# A minibinder against a helical face of an anti-sigma factor antagonist

A lysine, with its long hydrocarbon stem and charged tip, marked one edge of the binding site on this anti-sigma factor antagonist from a Deltaproteobacteria bacterium. Beside it lay a mostly helical surface of aliphatic side chains, bordered by polar ones.

Target sequence: MLSKMYSEGLVWFSIRGDVNLVDIADFLREMQREIATGSRGFILDLSNADHIQRHAFDSLINIKNKLRANGVKLVILCTRKMILDILKVERVPEHFEVMNDPSKVNLSFSFSTNLFAYRN

Starting binder, 73 residues: MTPSEEFERKAREGALPAIDFLARYAREQGQADFLRDVERVRRRYERAKDRAPDAPKMAVAHLQVLAFLYGVP

Folding the sequences together gives this model.
């Protein structure tokens, strides 16, 4: 089940339970709406996911170039070790920053938006 | 009506109308990779439709992801 909240200029998405293509399609649709209104920093929190279907991993990885072309940064957050290990096996960290500590997420975006650390 | 709006309308009609619409769109746009991926969804859907009650829903979700990836306006 997808949920959304706003925090400090970032848009936080959470998916709980079994993550499938419907959840990814919903996430992409909602993220696209937020991009259209000017948002550029996003978190996808998978800490409450119980299972992720393989097609969901493939779809997630495939969106990397689209996000980069729009100047969008997506960070994946997962505090659950079993899911984090699966993300590593599926090579998700090669495409997105993956974090296991929600208290440090804002640091990842500070380097993206700070004049002293800006990149594009 | 934008192509994305028409796709969503076709998707409410069913998986095959949505597949047919995006396949035609991809062909008309000369997007060979997009067309290939849509036809892969068709094949997967055809294999699953008589065995999996959620096959139409999964096919439509896959098409929605593809429409995002290939930039359907």
């Amino acid at each position: 089940m997808l949920s959304k909240m706003y925090s400090e200029g970032l848009v936080w998405f959470s998916i709980r339970g079994d993550v499938n293509l419907v959840d990814i399609a919903d996430f992409l649709r909602e993220m696209q709406r937020e991009i259209a209104t000017g948002s550029r920093g996003f978190i996808l929190d998978l800490s409450n996911a119980d299972h992720i279907q393989r097609h969901a991993f493939d779809s997630l990885i495939n969106i990397k170039n689209k996000l980069r072309a729009n100047g969008v940064k997506l960070v994946i957050l997962c505090t659950r070790k079993m899911i984090l290990d699966i993300l590593k096996v599926e090579r998700v960290p090669e495409h997105f920053e993956v974090m296991n500590d929600p208290s440090k997420v804002n640091l990842s975006f500070s380097f993206s938006t700070n004049l002293f650390a800006y990149r594009n | 009506m934008t192509p994305s709006e028409e796709f969503e309308r076709k998707a409410r009609e069913g998986a095959l109308p949505a597949i047919d619409f995006l396949a035609r769109y991809a062909r008309e746009q000369g997007q060979a990779d997009f067309l290939r991926d849509v036809e892969r969804v068709r094949r997967r859907y055809e294999r699953a439709k008589d065995r999996a009650p959620d096959a139409p829903k999964m096919a439509v979700a896959h098409l929605q992801v593809l429409a995002f990836l290939y930039g359907v306006p």

All structures were computed, and each effect on binding was judged from a modelled interface rather than measured.

The binder's helix 4 ran along the site, from the target's N20 and V22 to its K66, while R44 of the binder's helix 3 rested against the target's H55. Each round made one replacement in the template, the best design up to that point.

## The two ends of the helix 4 contact face

In round 1, F68L was predicted to impair binding. The binder's F68 had lain against the target's L28, Q32, I63 and K66, and its backbone had hydrogen-bonded to K66. With leucine, the complex could not be modelled reliably. Leucine is also hydrophobic, but probably lacked the breadth to span these residues.

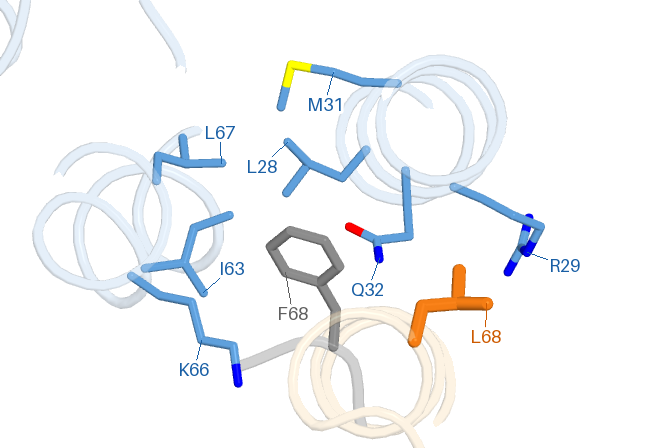
F68L near the target's L28, Q32, I63 and K66, with the old side chain gray, the new one orange and target residues blue. The close-ups each come from a single predicted structure, whose polar contacts are dashed; some don't hold up in repeat predictions, and the text doesn't count them.

With K57Y in round 2, the modelled interface deteriorated. The binder's K57 had touched the target's V22, and the tyrosine variant had no dependable placement. A lysine can lay its flexible stem against a valine and leave its charge in water, which a rigid ring may have been unable to imitate.

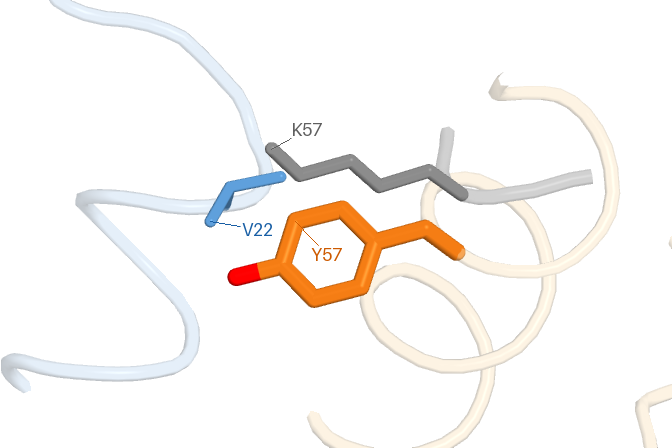
K57Y beside the target's V22.

Round 3 tried M58V, which was predicted to bind worse. Methionine had reached from helix 4 to the target's loop residue N20 and to V22, whereas valine left the binding arrangement uncertain. A short side chain branched next to the backbone plausibly could not cover that distance. The starting design remained the template.

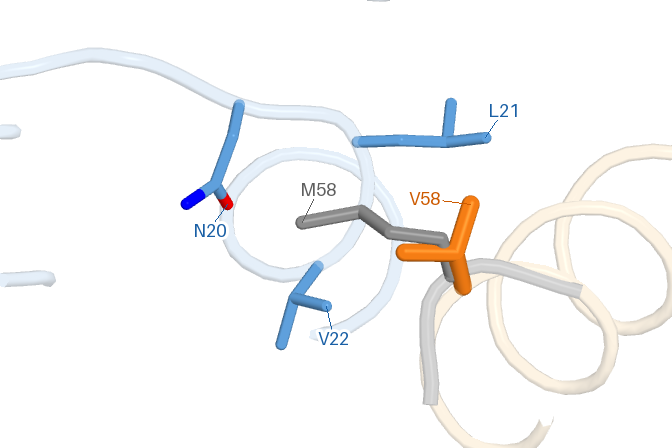
M58V with the target's N20, L21 and V22.

## Helix 3 and the middle of helix 4

F34L, in round 4, left predicted binding about the same and was not kept. Neither side chain at this position in the binder's helix 3 made lasting contact with the target, so the interface presumably had little use for the ring.

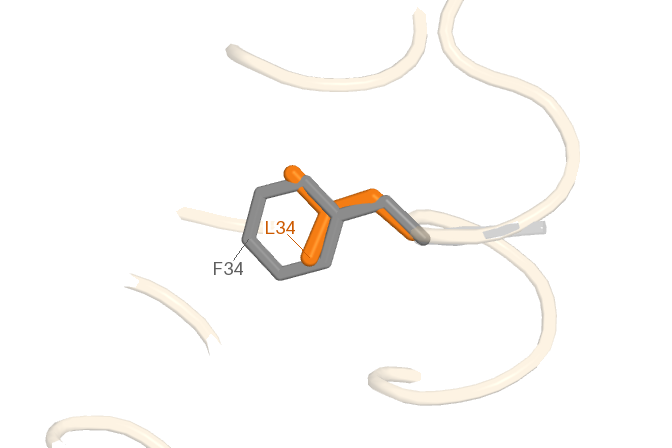
F34L, with no target residue near enough to draw.

The replacement in round 5, A61V, was predicted to impair binding. The binder's A61 had sat against the target's L21 and V22, and no trustworthy complex emerged with valine. Alanine lets a helix approach closely, and two extra methyl groups probably crowded that fit.

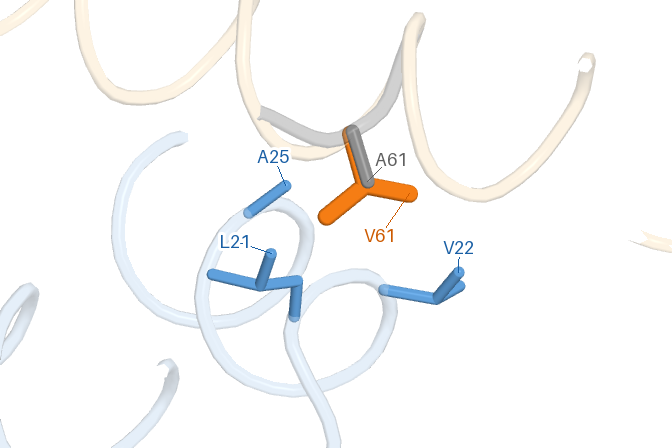
A61V laid onto the earlier design's pose, beside the target's L21, V22 and A25.

Round 6 introduced V65I, and the modelled interface improved. The binder's V65 had touched the target's A25 and L28. Isoleucine kept both and also reached L21, I24 and S59, suggesting that its additional carbon filled spare room in a largely hydrophobic hollow. This variant became the template.

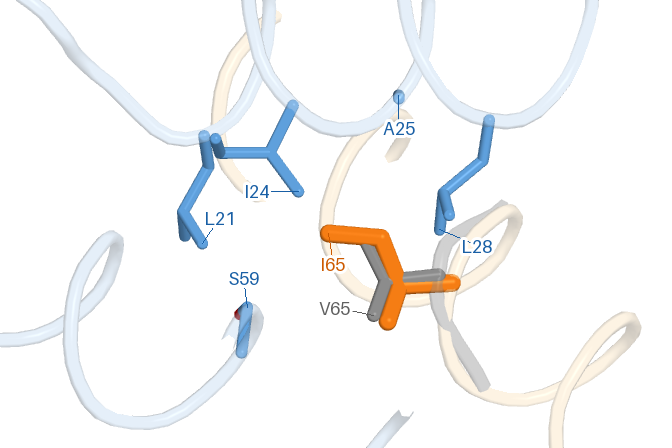
V65I among the target's L21, I24, A25, L28 and S59.

## Around the binder's phenylalanines

F68L returned in round 7, now alongside I65, and was predicted to bind far worse. The ring had still been in contact with the target's L28, Q32, I63 and K66, and without it the binder again had no convincing position. The larger residue one turn away apparently could not make up for the missing aromatic surface.

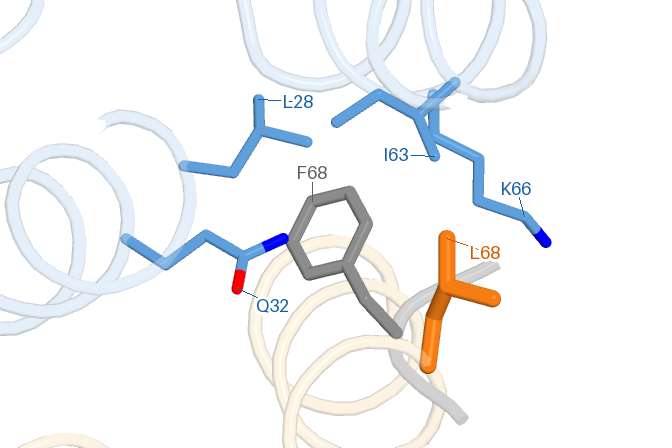
F68L with the target's L28, Q32, I63 and K66.

In round 8, A67V made no appreciable difference to the modelled interface and was set aside. Although next to F68 in the binder, position 67 had no persistent target contact as either alanine or valine. The hydrogen bond from the F68 backbone to the target's K66 disappeared, seemingly at little cost.

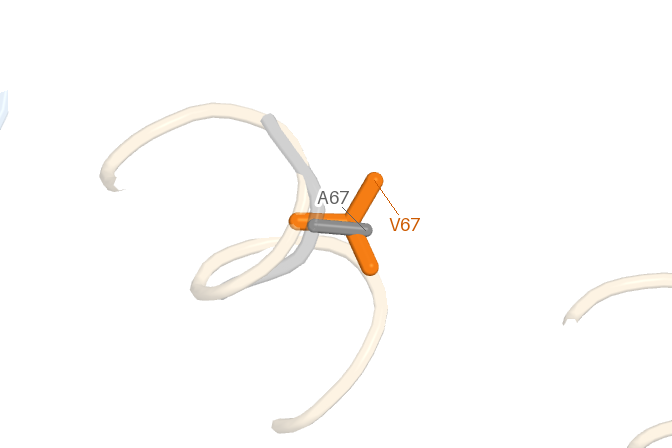
A67V, with no target residue within drawing range.

Predicted binding was again essentially unchanged when round 9 repeated F34L. Position 34 stayed clear of the target, and the same F68 hydrogen bond was lost. Two neutral rounds without that bond suggested that F68 mattered mainly through its side chain. The template still carried only V65I.

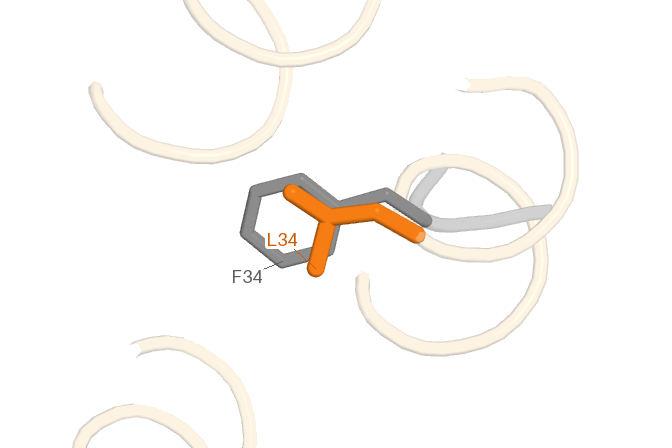
F34L, shown without target residues because none lay close by.

## From the N20 loop to K66

M58Q, in round 10, was predicted to improve binding greatly. Methionine had touched the target's N20 and V22, but glutamine touched only N20. Elsewhere, the binder's I65 gained the target's I63 and lost L28, and the F68 backbone bond to K66 was lost.

These shifts did not by themselves explain so large a gain. Glutamine has about the reach of methionine, and its amide may have better suited the polar edge around N20, although no hydrogen bond was seen there. The new template carried both I65 and Q58.

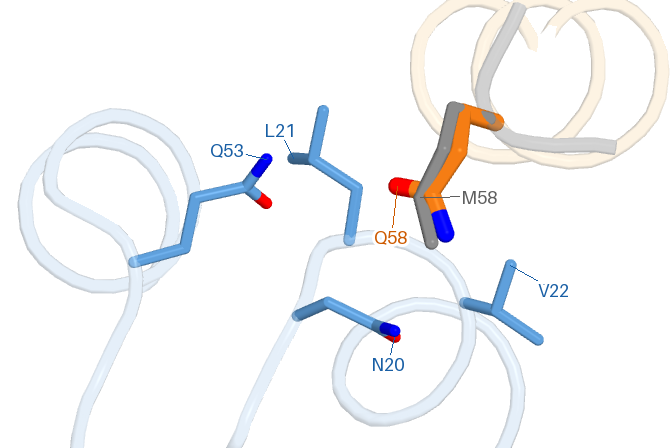
M58Q near the target's N20, L21, V22 and Q53.

When round 11 applied A61V to this template, the modelled interface deteriorated sharply. Alanine had still been nestled against the target's L21 and V22, and valine once more prevented a reliable model. The same enlargement had been harmless at position 67, so tight space against the target was the likely cause.

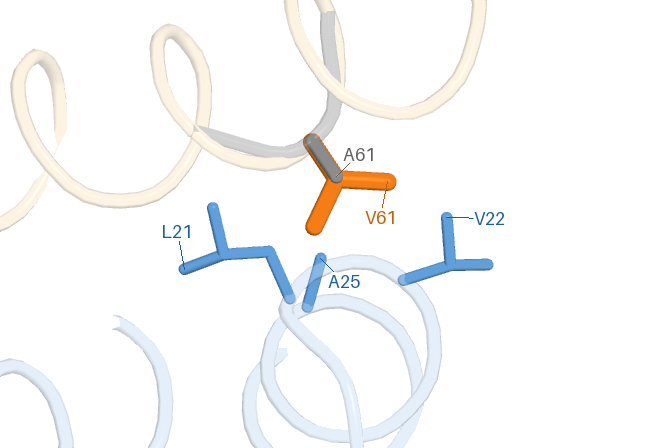
A61V superimposed on the earlier design's pose, with the target's L21, V22 and A25.

Round 12 made the replacement L69D, which was predicted to bind far worse. The binder's L69 had lain against the target's N62 and I63, with its backbone hydrogen-bonded to K66 in this template. Aspartate yielded no credible complex. Despite the nearby lysine, putting a short, charged group against I63 probably sacrificed hydrophobic contact and carried a cost in shedding water.

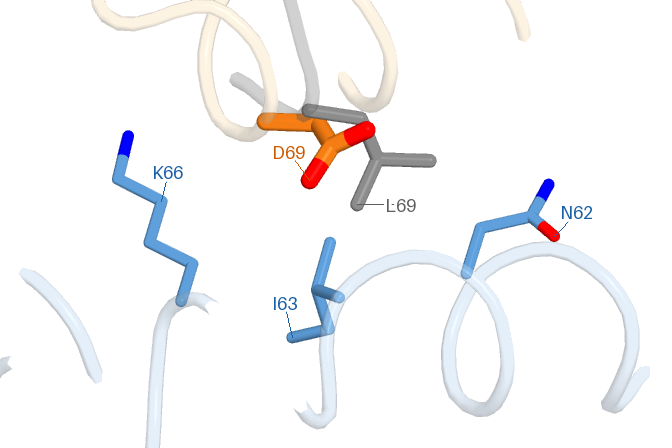
L69D beside the target's N62, I63 and K66.

K57H was predicted to impair binding severely in round 13. Histidine touched the target's V22, as lysine had, but the binder's Q58 lost N20, and its I65 gave up I63 for L21 and L28. The ring may have shifted how the helix sat. Together with the tyrosine result, this suggested that position 57 needed lysine's flexibility or its charge.

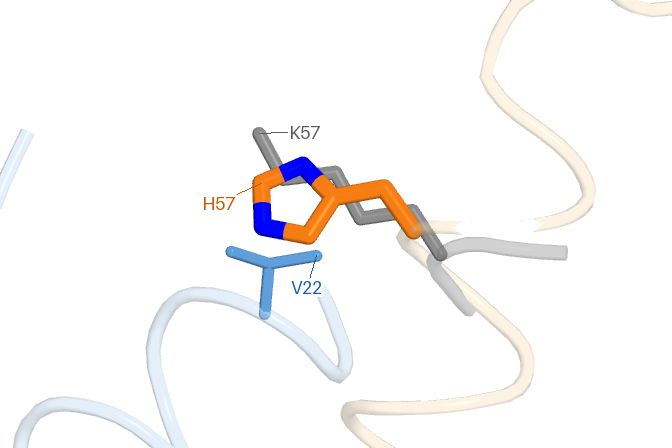
K57H next to the target's V22.

## The borders of the hydrophobic patch

With Q64E in round 14, the modelled interface held roughly level. The binder's Q64 had only grazed the target's A25 and L28, while glutamate formed a salt bridge with the target's R29. Exposed ion pairs often gain little over the same charges in water, which may explain the result. The template kept Q64.

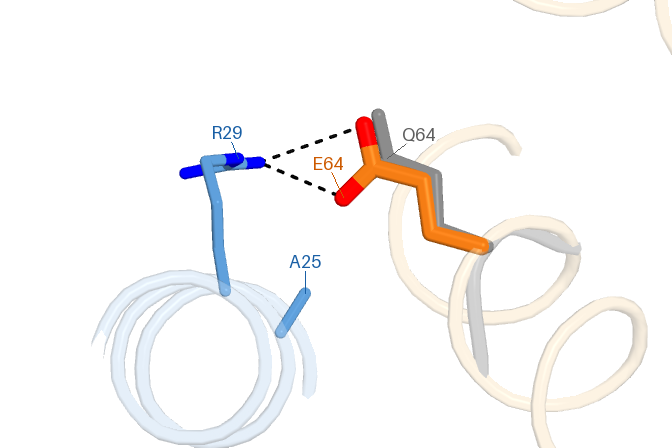
Q64E with the target's A25 and R29.

In round 15, L69F was predicted to bind much worse. Leucine's contacts with the target's N62, I63 and K66 gave way to an unresolved binding arrangement. Phenylalanine preserved hydrophobicity but was probably too bulky or too flat. Taken with aspartate, it implied that both shape and nonpolar character mattered here.

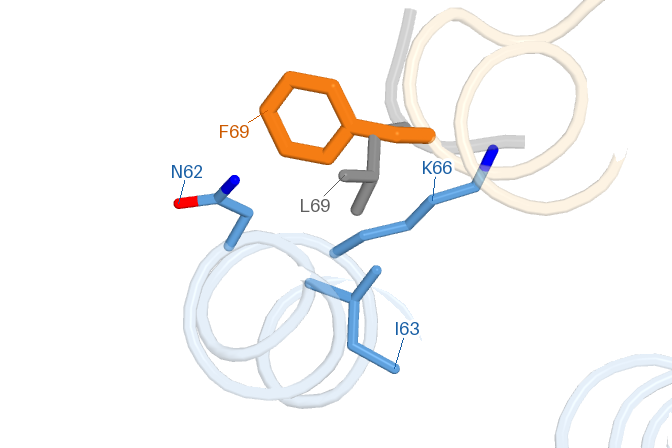
L69F against the target's N62, I63 and K66.

Round 16 tested Q58N, and the modelled interface deteriorated greatly. Glutamine had reached the target's N20, whereas the asparagine variant could not be placed with any certainty. The amide was retained on a side chain one methylene shorter, so length appeared essential, in agreement with the earlier valine result.

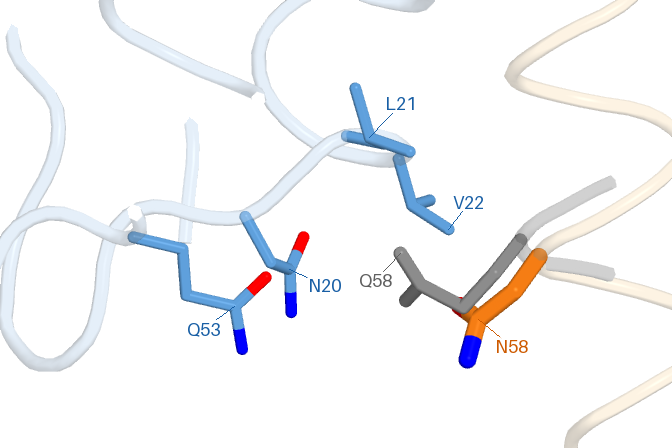
Q58N near the target's N20, L21, V22 and Q53.

## The interface as a whole

The best design was the template from round 10, carrying V65I and M58Q. Its complex was modelled with confidence, and it was predicted to bind far better than the starting design.

Final binder: MTPSEEFERKAREGALPAIDFLARYAREQGQADFLRDVERVRRRYERAKDRAPDAPKQAVAHLQILAFLYGVP

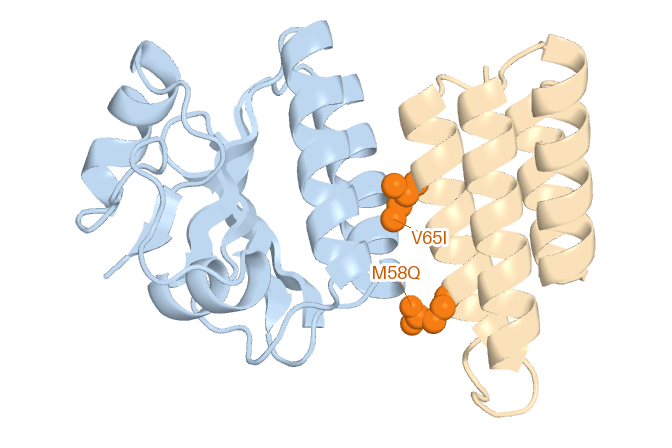
The final complex, with the target pale blue, the binder pale orange and the side chains that differ from the start as orange spheres.

The predictions favored a helix whose hydrophobic side chains matched the room available. On the binder, that meant a small alanine at 61 against the target's L21 and V22, isoleucine at 65 against I24, A25, S59 and I63, a broad aromatic ring at 68 against L28, Q32, I63 and K66, and leucine at 69 against N62 and I63. At the loop end, they favored flexible lysine at 57 beside V22 and long, polar glutamine at 58 beside N20. The binder's R44, hydrogen-bonded to the target's H55, and its H62, against L21, also contributed contacts but were never varied.

The replacements tried at 34, 64 and 67 offered no predicted gain, even with a new salt bridge. The changes to avoid, according to the predictions, were rings at 57, shorter side chains at 58, added bulk at 61, loss of the ring at 68, and an acidic or aromatic residue at 69.